Client: The target is an Fe-S oxidoreductase from Microbacteriaceae, possibly just one domain: MQLGTRWAAGAEPPARLTPEFIAQLRAVEADLPPDEEGIAQWTLTWLDGRPVAELDTGVIVTLDHTGGVVVRHDDEDEFG

The starting binder is a nanobody: QVQLQESGGGLVQPGGSLRLSCAASGFTSGGTILNWVRQAPGEGREWVSGILAGSGETYYADSVKGRFTIARDNVKNTLYLLMDSLKSDDTAVYYCARQVASASAGAASETSWGQGTQVTVSS

Structure prediction before any mutation:
């Protein structure tokens, strides 16, 4: 069973995330509307050792194949 | 916005100091990260440090923590990297990068890069 870790946007993220990854999480959180601050939840899972953090809004922070931190959005939300 | 220009690189002895500058105008929301990234000869790019444009919170790679300081001058719209206690391993081309993240649907991340400035640490 893969253990997902959840935490509120703005709260301390789980250990094992690099400073670069954490900086990107904080950047996404800084763009949240005020009514979602502290309410939206991150869910962290791991894919082949790479972190995948998904916010309840559909934003995904993860690594590309070069190890760079990238921000993606769920395709279904893009067609909303 | 798309134009980032680094300066301040040069040749320095081990233990020396340098200050890099990057003209980084065109900021948008607090979802912007201003970064320094370096590339040594024959290596991939290595993220060095970042600062959140809104809050000013700073982040450092373990390899530079305690030696480098990232800072921003909001009046001049300039990003700085203050490098102390330089080592030969710090030799690289240093790039500034502006990364825009959005919590909103449909907004892809956008990263703009400068042309780089050479830092050489030679004994």
């Amino acid at each position: 069973m893969q253990l997902g870790t959840r935490w509120a946007a703005g709260a301390e993220p789980p250990a094992r995330l690099t400073p670069e990854f954490i900086a990107q999480l904080r950047a996404v959180e800084a763009d949240l509307p005020p009514d979602e601050e502290g309410i939206a939840q991150w869910t962290l899972t791991w894919l082949d050792g790479r972190p995948v953090a998904e916010l309840d809004t559909g934003v995904i922070v993860t690594l590309d194949h070069t190890g760079g931190v990238v921000v993606r959005h769920d395709d279904e939300d893009e067609f909303g | 916005q798309v134009q980032l220009q680094e300066s301040g690189g040069g040749l320095v002895q081990p233990g020396g100091s340098l200050r890099l500058s990057c003209a980084a105008s065109g900021f948008t929301s607090g979802g912007t990260i201003l970064n320094w990234v370096r590339q040594a000869p024959g290596e991939g790019r290595e993220w060095v440090s970042g600062i959140l444009a809104g809050s000013g919170e700073t982040y450092y790679a373990d390899s530079v923590k305690g030696r480098f300081t990232i800072a921003r001058d909001n009046v001049k719209n300039t990003l700085y990297l203050l490098m102390d206690s330089l080592k030969s391993d710090d030799t690289a081309v240093y790039y500034c990068a502006r990364q825009v993240a959005s919590a909103s649907a449909g907004a892809a991340s956008e990263t703009s890069w400068g042309q780089g400035t050479q830092v050489t640490v030679s004994s």

How does it sit?

Consultant: All structures and binding outcomes here are computed, not measured. Numbering is sequential along each chain, with no antibody scheme.

The binder lies against a target helix. Its framework Trp47 covers target Pro19 and Glu20, and Ile33 in CDR1 meets Ala23, Gln24 and Ala27. In CDR2, Leu52 rests on target Arg26 and Ala27, and Tyr59 on Pro19, Ile22 and Ala23.

In CDR3, Gln99 hydrogen-bonds to the target's Val69 backbone, and Ser102 to its Asp31. Binder Ala103 lies against target Asp31 and Leu32, its backbone bonding to Asp31 and Thr57, while Ser109 rests on target Val71.

Client: Rate Y59A as a first step: helps, hurts, or neutral?

Consultant: It hurts predicted binding badly. Alanine removes the ring covering target Pro19, Ile22 and Ala23, and no reliable pose emerges. A methyl group is probably too small for that hydrophobic patch.

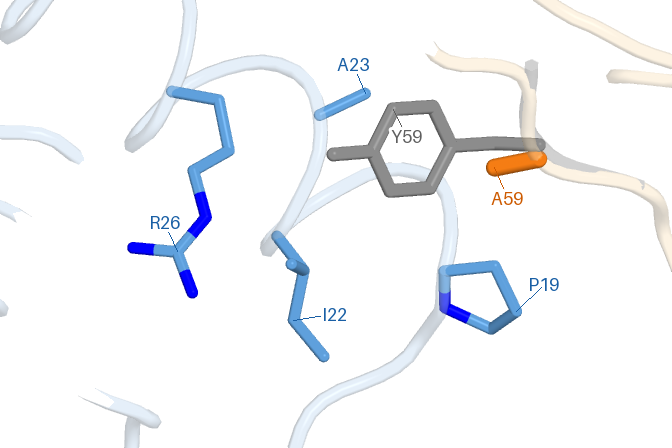
Y59A laid onto the earlier pose, with the old side chain gray, the new one orange, and target Pro19, Ile22, Ala23 and Arg26 blue. Only one of the repeated predictions is pictured each time, with dashes for its possible hydrogen bonds; the text goes by what most predictions agree on, which may be fewer bonds.

Client: Would L52Y with A103H hurt the binder's grip?

Consultant: No, predicted binding holds about steady, though the pose changes. Tyr52 leaves target Arg26 to lie against Ala27, Ala30 and Asp31, hydrogen-bonding to the last. His103 only grazes target Asp31, losing alanine's packing and backbone bonds. Gains may offset losses, and the baseline stays.

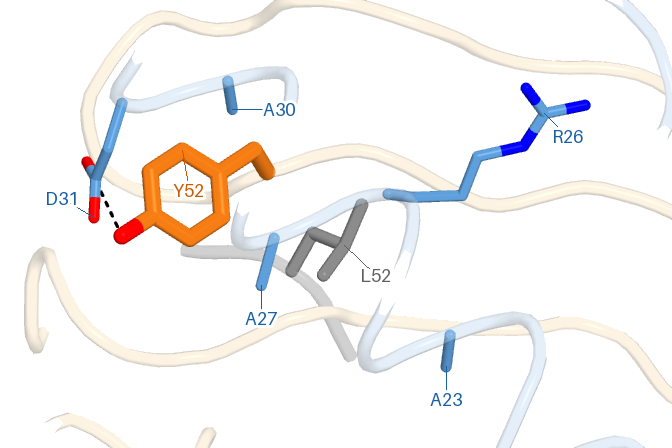
L52Y with target Ala23, Arg26, Ala27, Ala30 and Asp31.

Client: What's the binding outcome of L52H with Y59F?

Consultant: A predicted reduction. Both original residues lie against the target helix, but the variant cannot be placed confidently, so contacts cannot show which mutation is responsible.

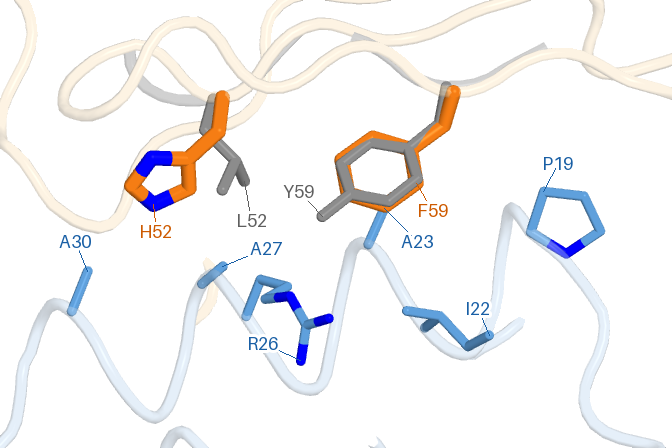
L52H and Y59F with target Pro19, Ile22, Ala23, Arg26 and Ala27.

Client: Is S102R an improvement over the baseline?

Consultant: Yes, a predicted improvement, and it becomes the baseline. Serine's hydrogen bond to target Asp31 goes, and arginine only brushes Val28, Asp31, Val59 and Val71. However, binder Ala101 now packs against target Ala27 and Val28, and Ala103 against Val28. The gain may come from a better-seated loop, or from positive charge near an acidic surface.

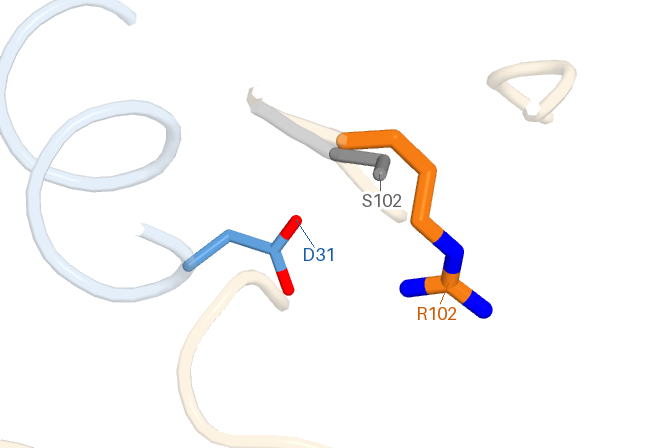
S102R with target Asp31.

Client: Characterise the binding outcome of I33V with Y59F.

Consultant: Improved binding is predicted, and both carry forward. The smaller Val33 keeps only target Ala23. Tyr59 in the baseline packs against just Ala23, whereas Phe59 also covers Pro19 and Ile22, a nonpolar patch that plausibly suits a ring without a hydroxyl.

Binder Glu57 gains a salt bridge to target Arg26, and Gln99 packs against target Gln24, though Ala103 loses its contacts with target Val28 and Thr57. Neither mutation can take the credit alone.

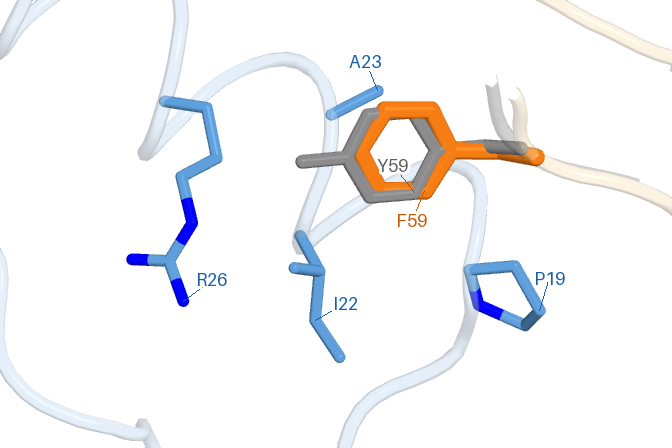
Y59F with target Pro19, Ile22, Ala23 and Arg26.

Client: Does G30K help, hurt, or make no difference?

Consultant: It is predicted to be neutral and is not kept. Lysine rests on target Ala30, which glycine only skims, and binder Ala103 regains its backbone bond to target Thr57. Those contacts bring no clear benefit.

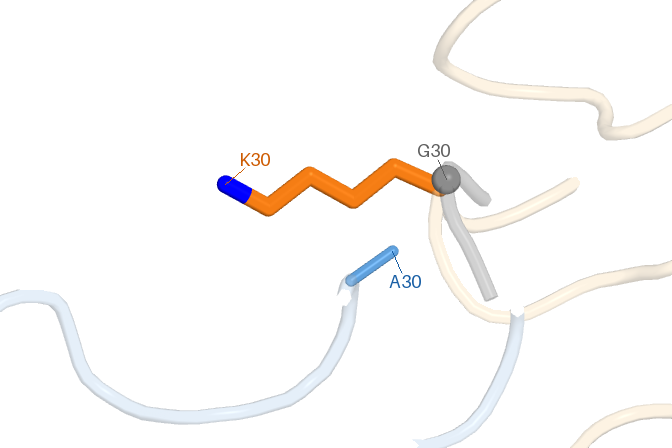
G30K with target Ala30.

Client: Would A105F weaken the grip?

Consultant: No, binding is expected to hold steady, so the baseline stays. Alanine's faint contact with target His73 gives way to a ring against Asp75, while binder Ser109 loses the hydrogen bond it makes to the target's Val71 backbone in the baseline. An acidic partner probably offers phenylalanine little.

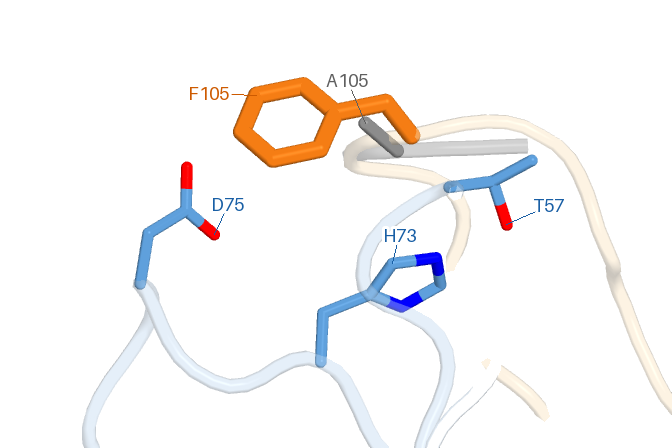
A105F with target Thr57, His73 and Asp75.

Client: What comes of S104D with S109D?

Consultant: A reduction in predicted binding. Binder Ser104's backbone bonds to target His73, whereas Asp104 sits near target Asp31, where like charges probably repel. Asp109 loses serine's packing and hydrogen bond at target Val71 and finds no stable partner. Either could contribute.

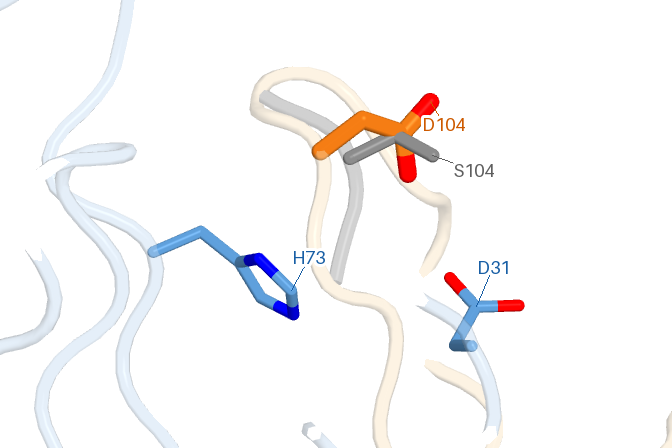
S104D with target Asp31 and His73.

Client: Does G31D with S104D improve on the baseline?

Consultant: No, it's a predicted step backward. Binder Gly31 skims target Ala27, Ala30 and Asp31, but aspartate there presses against the target's Asp31. Binder Asp104 again trades the His73 bond for a place near that same charge, and Ala103 loses target Leu32. Repulsion is the likely cost.

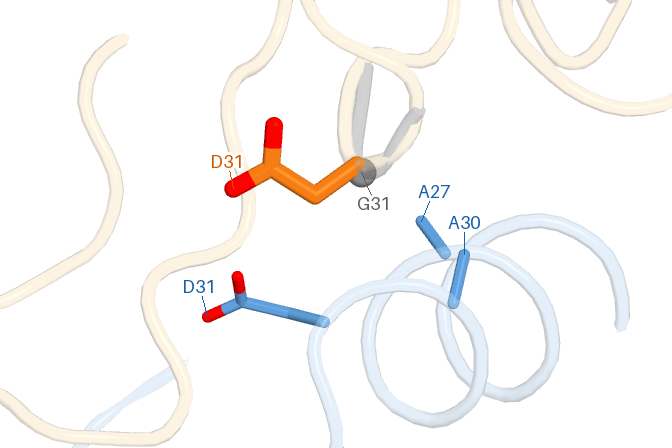
Binder mutation G31D with target Ala27, Ala30 and Asp31.

Client: How would you characterise L52Y with S109F?

Consultant: Severely impaired binding is predicted. Leu52 fits against target Arg26 and Ala27, and Ser109 against Val71; with rings at both positions, no dependable pose remains. Crowding is plausible, though Tyr52 is tolerated alongside A103H in a different pose.

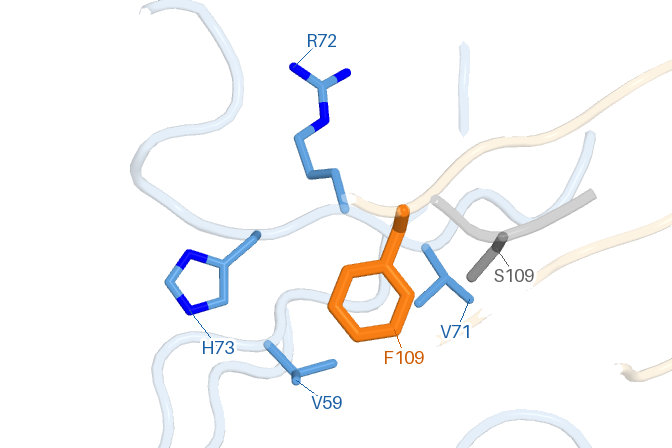
S109F with target Val59, Val71, Arg72 and His73.

Client: Rate E57W with S104Y.

Consultant: It hurts greatly in the prediction. Tryptophan cannot replace Glu57's salt bridge to target Arg26, and tyrosine adds bulk where Ser104's backbone bonds to target His73. Without a trustworthy pose, either explanation is tentative.

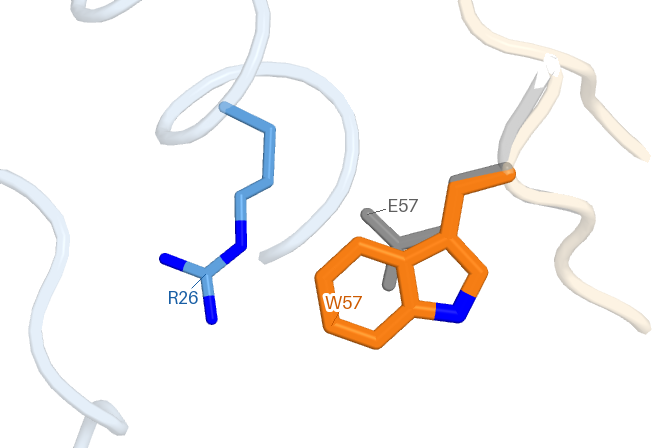
E57W laid onto the earlier pose, with target Arg26.

Client: Would L52F alone hurt the grip?

Consultant: Yes, it sharply weakens modelled binding and leaves no convincing pose. This step isolates binder position 52, suggesting that branched leucine fits against target Arg26 and Ala27 in a way a flat ring cannot. Hydrophobicity alone seems insufficient.

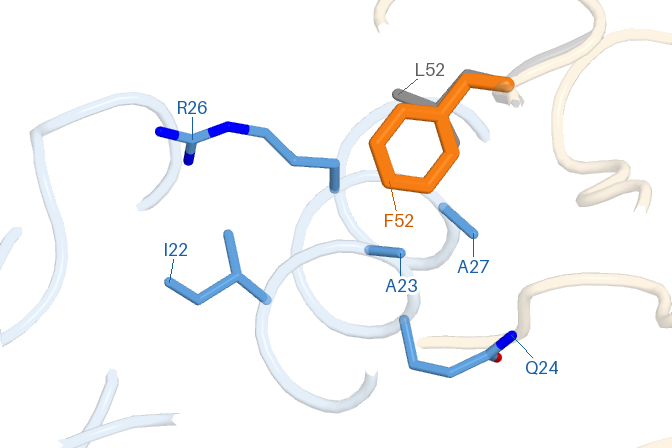
L52F laid onto the earlier pose, with target Ile22, Ala23, Gln24, Arg26 and Ala27.

Client: What's the outcome of G31F with A105Y?

Consultant: A computed reduction in binding. Phe31 lies against target Asp31, where glycine makes only light contact. Tyr105 grazes target His73 as alanine does, plus Asp75 and Phe79. Covering a charge with a nonpolar ring may be costly, but the contacts don't settle it.

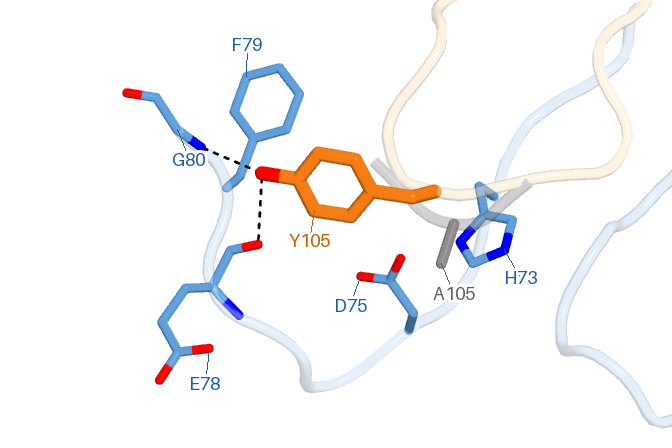
A105Y with target His73, Asp75, Glu78, Phe79 and Gly80.

Client: Is G30K with A108T an improvement over the baseline?

Consultant: Yes, a predicted improvement, and both are kept. Lys30, like glycine, only skims target Ala30, and binder position 108 shifts its light contact from target Glu76 to His73.

The clearer changes lie elsewhere. Binder Ser109 swaps its hydrogen bond to target Val71 for backbone and side-chain bonds to His73, and Ala103 regains its bond to target Thr57. Since G30K alone is neutral, threonine may help settle the loop, by itself or together with lysine.

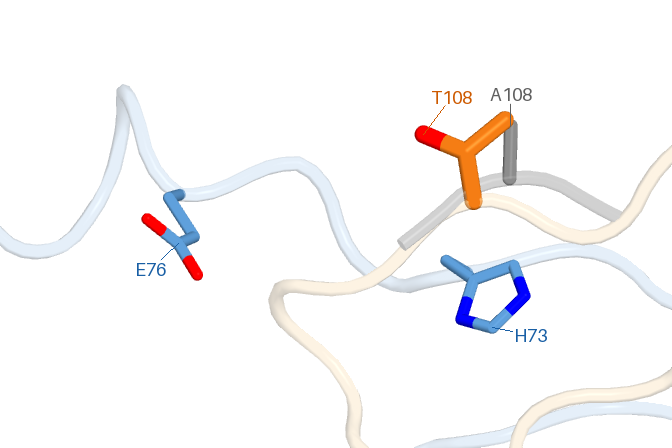
A108T with target His73 and Glu76.

Client: Characterise L52H with F59M.

Consultant: Predicted binding is heavily impaired, with no reliable pose. A polar ring replaces leucine at target Arg26 and Ala27, and a flexible chain replaces phenylalanine at Pro19, Ile22 and Ala23. Packing along the helix probably suffers.

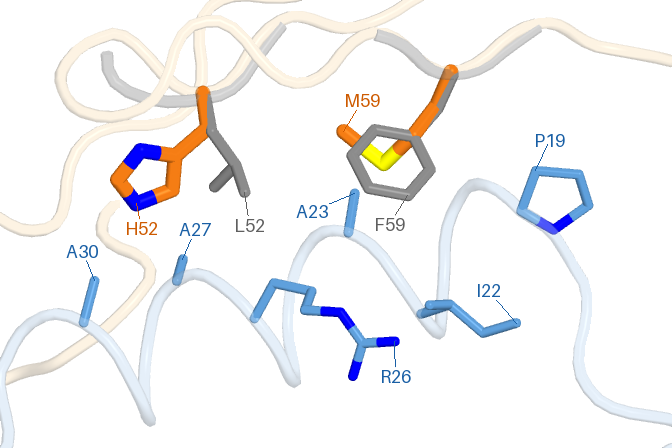
L52H and F59M laid onto the earlier pose, with target Pro19, Ile22, Ala23, Arg26 and Ala27.

Client: Rate R102Q with A107L: helps, hurts, or neutral?

Consultant: It hurts predicted binding. Arg102 brushes target Val28, Asp31, Val59, Val71 and His73, while glutamine holds no lasting contact. Leu107 loses alanine's backbone bond to target His73 and merely grazes it. Binder Ser109's bonds to His73 and Ala103's to Thr57 also go, although Lys30 settles against target Ala30. Lost charge or added bulk may unseat CDR3.

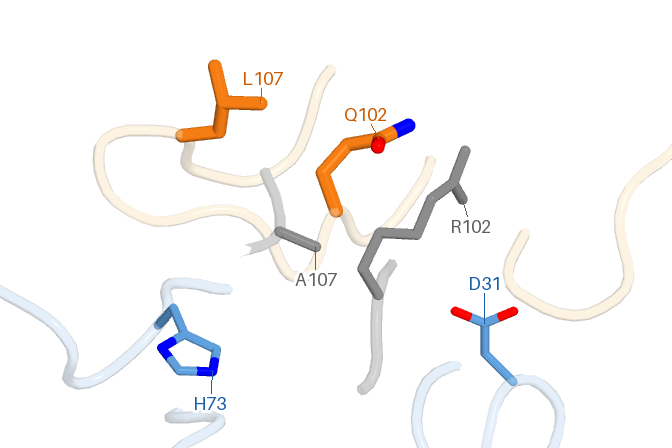
R102Q and A107L with target Asp31 and His73.

Client: Which design is best overall?

Consultant: The one carrying G30K, I33V, Y59F, S102R and A108T. It is predicted to bind far better than the start, with a confidently modelled interface. Its sequence is: QVQLQESGGGLVQPGGSLRLSCAASGFTSKGTVLNWVRQAPGEGREWVSGILAGSGETFYADSVKGRFTIARDNVKNTLYLLMDSLKSDDTAVYYCARQVARASAGATSETSWGQGTQVTVSS

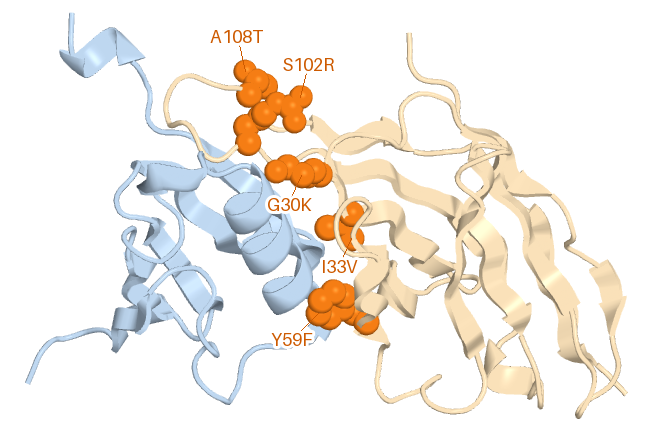
The whole final complex, with the target pale blue, the binder pale orange, and side chains that differ from the start as orange spheres.

Client: What does this target want from a binder?

Consultant: The predictions favor close nonpolar packing along its helix, from binder Val33, Trp47, Leu52, Phe59 and the small Ala101 and Ala103, with acidic Glu57 pairing with target Arg26. They also favor hydrogen bonds from CDR3: Gln99 to target Gln24 and Val69, Ala103's backbone to Asp31 and Thr57, and Ser104, Ala107 and Ser109 to His73, mostly through their backbones. Binder Arg102, and Thr108 paired with Lys30, seem to help indirectly.

They argue against stripping the ring from binder position 59 or putting one at 52, which at best breaks even. On the evidence of paired mutations, they also disfavor acidic residues near target Asp31 and bulky replacements at binder positions 31, 57, 104, 107 and 109.